The surface covered by this minibinder was an exposed β-strand and its neighboring loops on a putative nuclease from a viral metagenome. All structures and binding outcomes here were computed from modeled complexes, not measured.

Target: MKENPYDDKYTRPYILKPTVIPDNFVLLQDTREARPLFTRIPKGLTVMSKTLSRGDYSILGQEENFCVERKASDIFSYVVDREKTIKKMKQFKQMEFVGLIIEGKETDLYQYQQFTKIHPESVRGALVSFQVRYGVHLFVGSRENCIRVLLDWAVKFWNIKHEV

Starting binder: QQVEVKVTTPDIDELLEVLEKTAKKNGFDAKEVVKEFKEENASDEDELFVVFVRILKKIFRKAAGGDAEVRIRITVVDDDQ

Predicted complex (target, then binder):
Amino acid sequence: MKENPYDDKYTRPYILKPTVIPDNFVLLQDTREARPLFTRIPKGLTVMSKTLSRGDYSILGQEENFCVERKASDIFSYVVDREKTIKKMKQFKQMEFVGLIIEGKETDLYQYQQFTKIHPESVRGALVSFQVRYGVHLFVGSRENCIRVLLDWAVKFWNIKHEV
Amino acid sequence: QQVEVKVTTPDIDELLEVLEKTAKKNGFDAKEVVKEFKEENASDEDELFVVFVRILKKIFRKAAGGDAEVRIRITVVDDDQ
Repeated sequence: MKENPYDDKYTRPYILKPTVIPDNFVLLQDTREARPLFTRIPKGLTVMSKTLSRGDYSILGQEENFCVERKASDIFSYVVDREKTIKKMKQFKQMEFVGLIIEGKETDLYQYQQFTKIHPESVRGALVSFQVRYGVHLFVGSRENCIRVLLDWAVKFWNIKHEV
Repeated sequence: QQVEVKVTTPDIDELLEVLEKTAKKNGFDAKEVVKEFKEENASDEDELFVVFVRILKKIFRKAAGGDAEVRIRITVVDDDQ
């Protein structure tokens, strides 16, 4: 398609449309989530608090197949507490889709930390291992973008499961 | 508009009670809501909640004049703990 390069759509930022929420889709939020992403619920979304065996977010009817883990500054405990992390990653291997959303800036992940002796390269290595060894889908970004990515992953997974 | 719903022991009777109260509160016939819920013939707990959410959305959409801006938060107060 050949477009006029001076068309308005090329001269201003495109703003992504909100995720279209299927009518029967229900997002699950773990009851132990201390700082939930959804203090204000997006249009058309139903959020249900339910105790989850794995992850912080899932989909009603897909609890054994889909989860997303949410981290912020607590991502560094994943590197420090290796036994707990390995146990959690083994649980993740049983699932069809596992996501990890990290609220923050990527460059902040790779900095020396005042209260823990973690080398920044150890954080880098751990995140790569989660993706390559355990198949974890990683996203790092703002809270708003983490919400969008979570919904895009979850709704897409739900749509695939309900394809005819 | 965001709708808050709390459920303590999510069984058929509690969900029906919530739907009845919600329908009455919004000026709708509770009997028709109960009938619709029972006719969906949910086979497990997850299907039961899907049906519950769908009917709840219908009530609030009708109350709002058919607008699709319904936002629902369901809290299962699981005090088996």

The binder's second strand ran along target Leu45 to Ser49, held by backbone hydrogen bonds from Ile72, Ile74 and Val76. Its third helix covered target Val26, Thr46, Met48 and Leu60, with salt bridges to target Lys50 and Asp23 on either side. Each design was built from and compared with the best one so far, called the reference.

When Arg54 to Met was modeled, the complex with the target was stabilized. On the third helix, the arginine had only grazed target Asp23 and Asn24, whereas methionine settled against both, although binder Val53 lost touch with target Val26. A close fit against this loop apparently mattered more than a positive charge near the aspartate. This design became the reference.

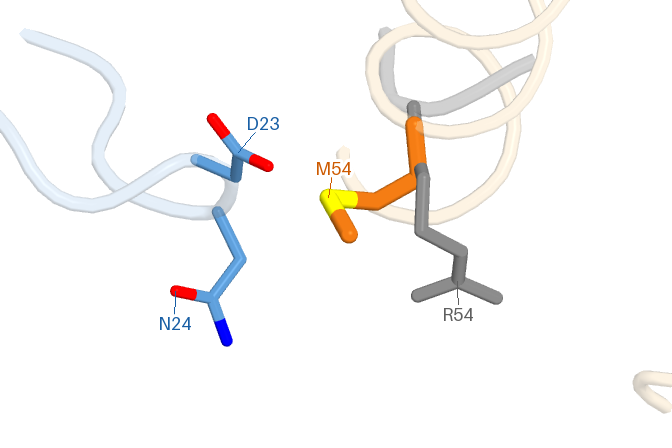
Binder Arg54 to Met beside target Asp23 and Asn24, with the old side chain gray, the new one orange and target residues blue. Throughout, dashed lines are the polar contacts of just the one model drawn; the text goes by what most predictions agree on, which may be fewer bonds.

Predicted affinity after Arg71 to Thr was essentially unchanged. This second-strand arginine had lain along target Ile41, Pro42 and Lys43, hydrogen bonding to the Ile41 backbone. Threonine still touched Ile41 and bonded to the Gly44 backbone instead, while binder Gln2, Glu69 and Val70 lost their contacts with that loop. Removing a positive charge near Lys43 may have offset the losses. The edit was not kept.

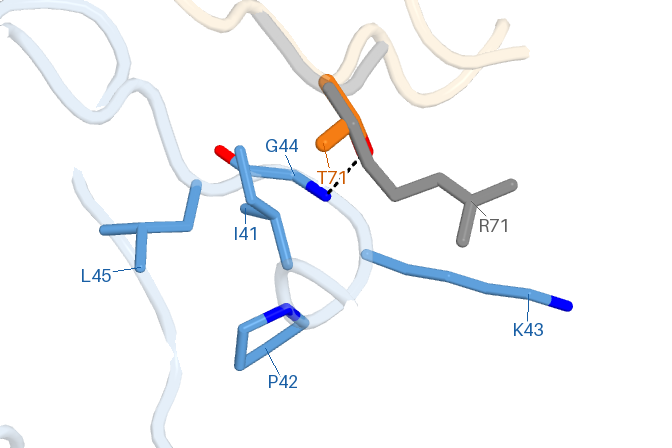
Arg71 to Thr, with target Ile41 through Leu45.

Relative to the reference, Val70 to Ala, Arg73 to Asn and Ile74 to Asn together made the predicted interaction far weaker. Val70 had bonded to the backbone of target Gly44, Arg73 to that of Phe38 and Thr39, and Ile74 had rested against Thr46 and Met48. The variant could not be placed reliably. Asparagine is polar and a poor strand former, so strand pairing may have suffered, but no single edit could be blamed. All were dropped.

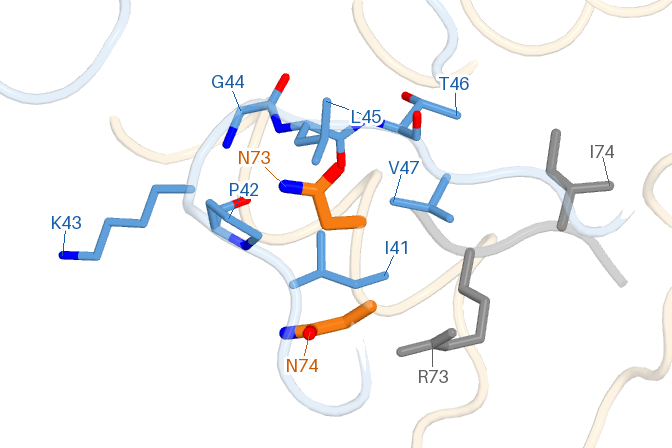
Arg73 to Asn and Ile74 to Asn, with the variant superimposed on the reference pose beside target Ile41 through Val47.

Modeling Glu69 to Val destabilized the complex. Both side chains, in the loop before the second strand, touched target Lys43, so the contacts did not explain the drop. An acid may simply have been better suited to that positively charged neighborhood. Glu69 stayed.

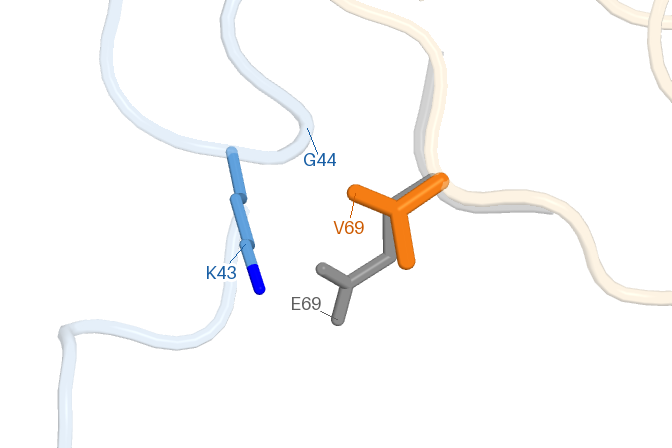
Glu69 to Val near target Lys43 and Gly44.

Expected affinity after Arg71 to Tyr and Arg73 to Ile was sharply reduced. Both arginines had touched target Ile41 and hydrogen bonded to the backbone of its loop, and without them no dependable binding arrangement emerged. Isoleucine cannot make a side-chain hydrogen bond and tyrosine is bulky and less flexible, so either or both could have been responsible. The reference stood.

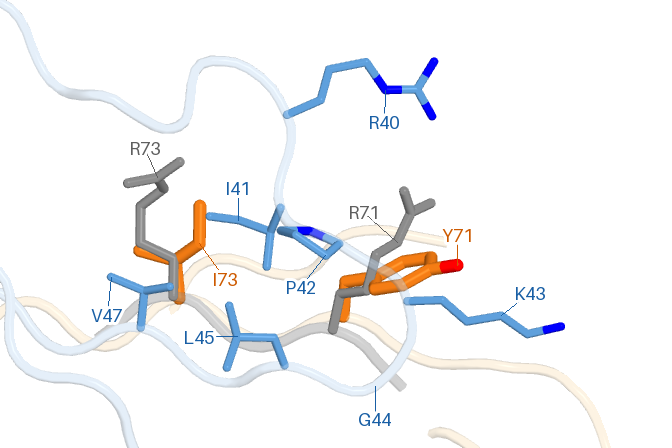
Arg71 to Tyr and Arg73 to Ile, with target Arg40 through Leu45 and Val47.

Compared with the reference, Phe49 to Leu made the computed interaction stronger. On the third helix, phenylalanine had contacted target Met48, while leucine reached both Met48 and Leu60. Binder Val50 moved its contact from target Asn24 to Leu60, Glu45 gained a salt bridge to target Lys50, and Gln2 bonded to the backbone of target Ile41. The smaller side chain probably let the helix sit better on this hydrophobic patch. Leu49 joined Met54 in the reference.

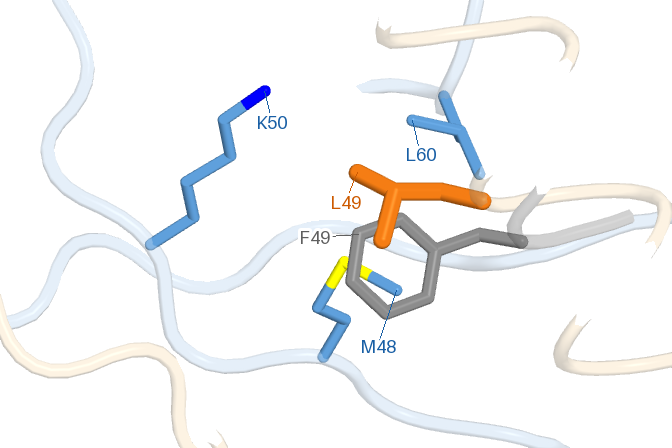
Phe49 to Leu among target Met48, Lys50 and Leu60.

With Ile74 to Gln, the modeled complex was greatly destabilized. Isoleucine had sat in the middle of the paired strand, its backbone bonded to target Val47 and Ser49 and its side chain against Thr46 and Met48. The variant's position on the target was uncertain. Since glutamine offers the same backbone groups, the likely problem was losing a nonpolar, β-branched side chain. The edit was discarded.

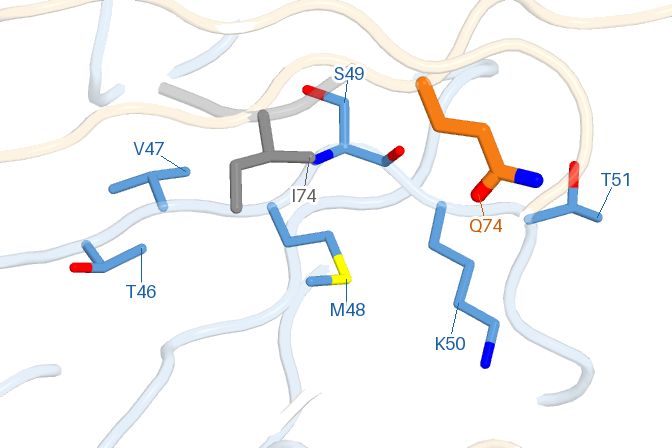
Ile74 to Gln, overlaid on the reference pose beside target Thr46 through Thr51.

Predicted affinity after Asp46 to Tyr stayed about the same. Tyrosine kept this third-helix position in contact with target Leu60 and Gly61, giving up the salt bridge to Lys50 but also removing a negative charge near Glu63. Those effects may have canceled. Binder Val50 also lost contact with target Leu60, and Arg73 lost its bond to target Thr39. Asp46 remained.

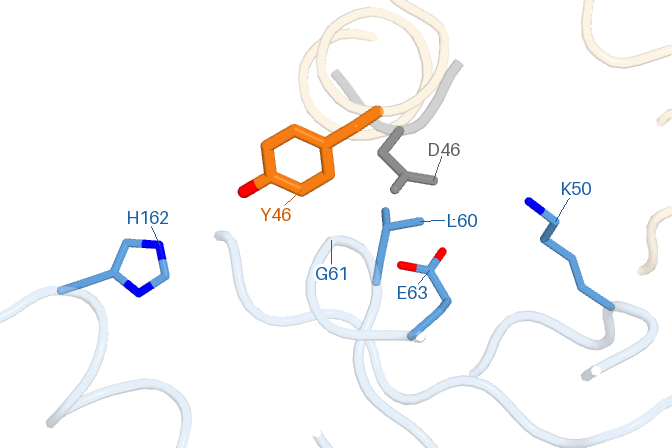
Asp46 to Tyr, with target Lys50, Leu60, Gly61 and Glu63.

Against the reference, Arg71 to Thr with Ile72 to Leu made the predicted interaction stronger. Threonine removed a positive charge near target Arg40 and Lys43 and bonded to the Gly44 backbone. Leucine preserved the backbone pairing with target Leu45 and Val47 and the contact with Thr46. The gain came despite losing the links from binder Asp46 to target Lys50 and binder Arg73 to target Thr39. Thr71 alone had been neutral, which hinted at a role for Leu72, but that was on an earlier reference. Both edits were carried forward.

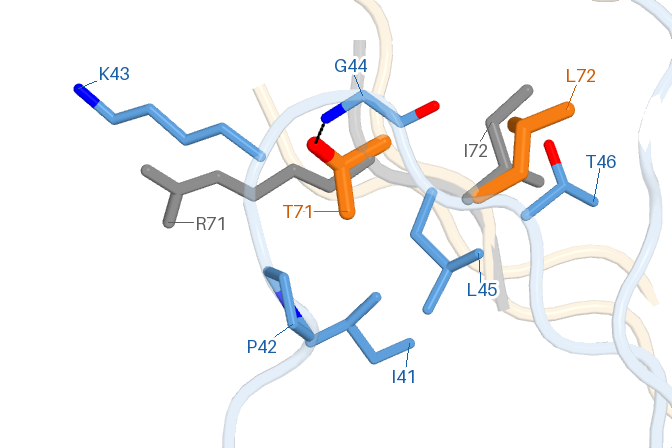
Arg71 to Thr and Ile72 to Leu along target Ile41 through Thr46.

When Lys35 to Arg and Ile74 to Val were modeled, the complex was largely unaffected. Position 35, on the second helix, made no lasting target contact with either side chain. Valine retained the backbone bonds to target Val47 and Ser49 and still leaned on Met48. Neither edit was adopted.

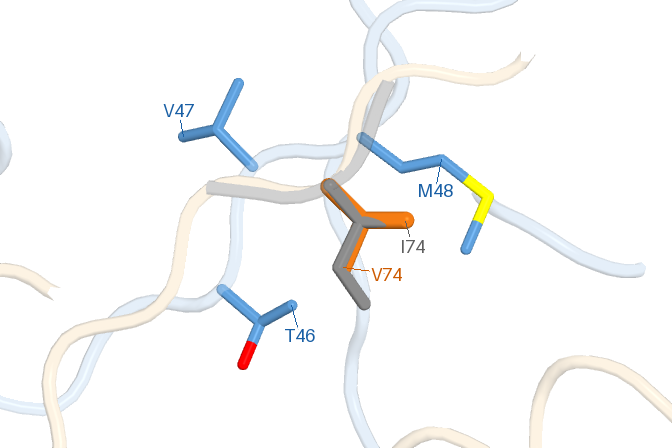
Ile74 to Val from the paired edit, with target Thr46, Val47 and Met48.

Computed affinity after Ile74 to Val alone was also about unchanged, as were its contacts with target Val47, Met48 and Ser49. Set beside the glutamine result, this suggested that the position could spare a carbon if it stayed nonpolar and suited to a strand. The reference kept Ile74.

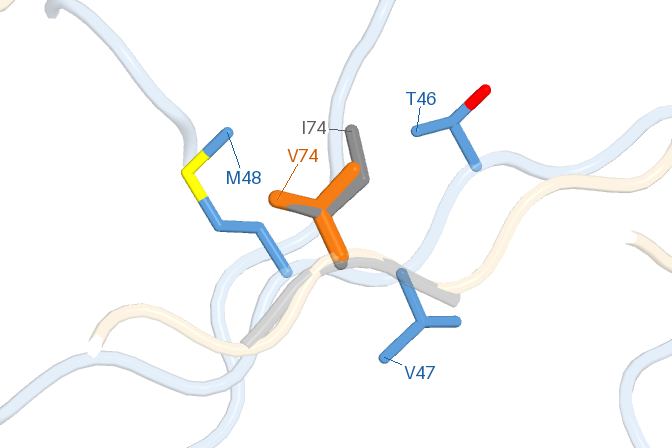
Ile74 to Val alone, opposite target Thr46 through Met48.

Relative to the reference, Leu72 to Ser made the modeled interaction much weaker. Serine still paired with target Leu45 and Val47 and touched Thr46, and binder Ile74 even regained contact with Thr46, so the contacts offered no clear cause. Unlike leucine or isoleucine, serine buries little nonpolar surface, which may have loosened the interface or the binder's own core. Leu72 was retained.

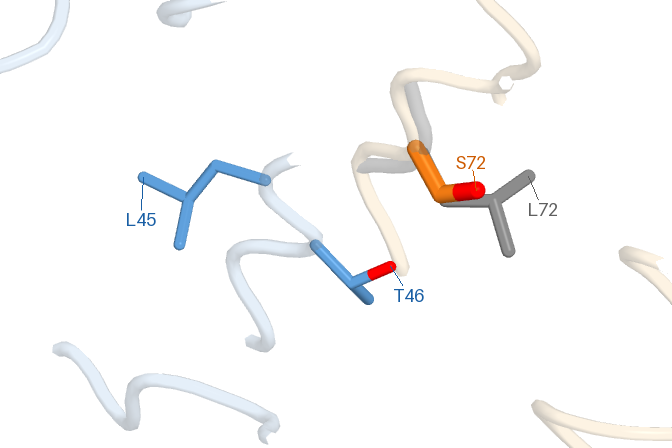
Leu72 to Ser beside target Leu45 and Thr46.

Modeling Glu45 to His with Arg73 to Ile destabilized the complex. Histidine, on the third helix, lost the salt bridge to target Lys50, while isoleucine stayed against target Ile41 but lost the hydrogen bond to the Phe38 backbone. Binder Asp46 took over the bridge and Lys57 bonded to target Thr46, apparently without making up the difference. The two effects could not be separated, and neither edit was kept.

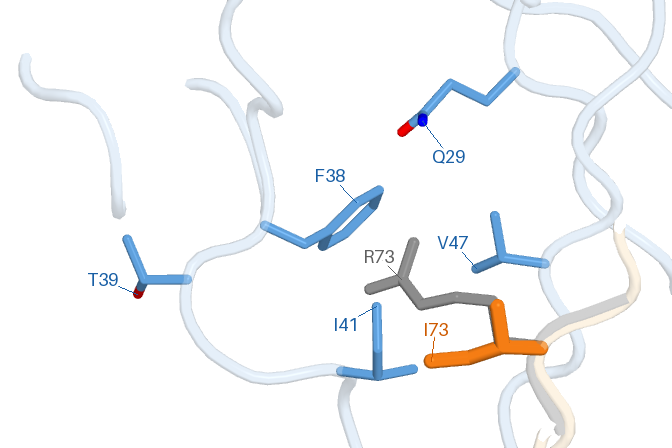
Arg73 to Ile, with target Phe38, Thr39, Ile41 and Val47.

Expected affinity after Val3 to Asn was much the same. This position lay on the binder's first strand, and neither residue engaged the target consistently, which fitted the lack of effect. Val3 stayed.

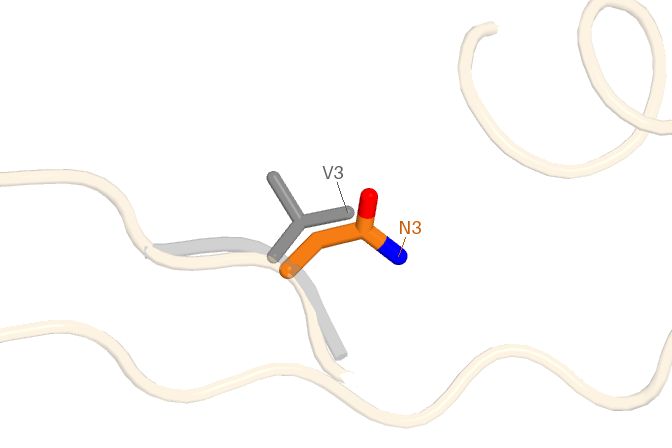
Val3 to Asn, with no target residue near enough to be drawn.

Compared with the reference, Glu69 to Ser and Val70 to Phe made the predicted interaction far weaker. The contact at position 69 shifted from target Gly44 to Lys43, and Phe70 formed a backbone bond to Gly44, which valine had only brushed. Those changes did not account for the fall. Losing the acid may have hurt, as suspected with Val69, or the large ring may have strained the binder's loop. Both edits were left behind.

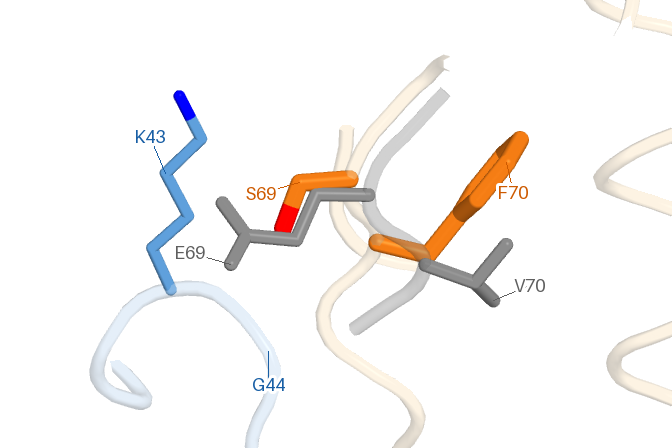
Glu69 to Ser and Val70 to Phe next to target Lys43 and Gly44.

When Gln2 to Glu, Ile55 to Leu and Asp80 to Asn were modeled together, the complex was stabilized. Near the binder's N-terminus, Gln2 had by then only skimmed target Ile41, whereas Glu2 rested against it and hydrogen bonded to its backbone. A negative charge plausibly suited a loop carrying Arg40 and Lys43. Positions 55, in the third helix, and 80, in the tail, had no persistent target contact before or after, but could have acted indirectly, so the credit belonged to the set. All three were kept.

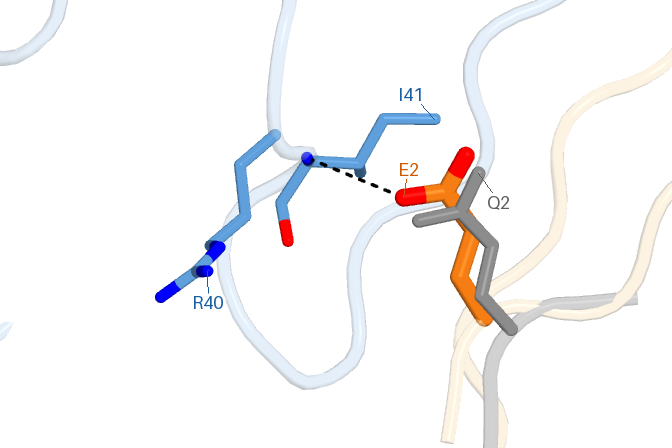
Gln2 to Glu beside target Arg40 and Ile41.

That design was the best overall, carrying Glu2, Leu49, Met54, Leu55, Thr71, Leu72 and Asn80. Its interface was modeled with confidence, and it was predicted to bind far better than the start.

Final binder: QEVEVKVTTPDIDELLEVLEKTAKKNGFDAKEVVKEFKEENASDEDELLVVFVMLLKKIFRKAAGGDAEVTLRITVVDDNQ

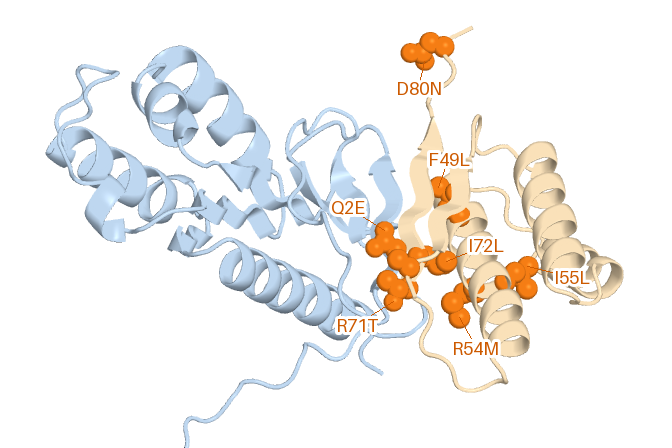
The final complex, with the target pale blue, the binder pale orange and side chains that differ from the start as orange spheres.

The predictions favored a binder that paired a strand with target Leu45 to Ser49 through positions 72, 74 and 76, covering target Thr46 and Met48 with nonpolar side chains: leucine at 72, isoleucine or valine at 74, and the unvaried Val76. On the helix, they preferred Leu49 against target Met48 and Leu60, and Met54 against target Asp23 and Asn24.

Around that center, the favored design was polar. Binder Glu45 met target Lys50, Lys57 and Arg61 met target Asp23, and Glu2, Glu69, Thr71 and Arg73 lined the target loop from Phe38 to Gly44. The predictions argued most clearly against polar side chains at 72 or 74, and also against giving up the acid at 69. Replacing Arg73 looked risky as well, although it was only ever changed alongside other residues.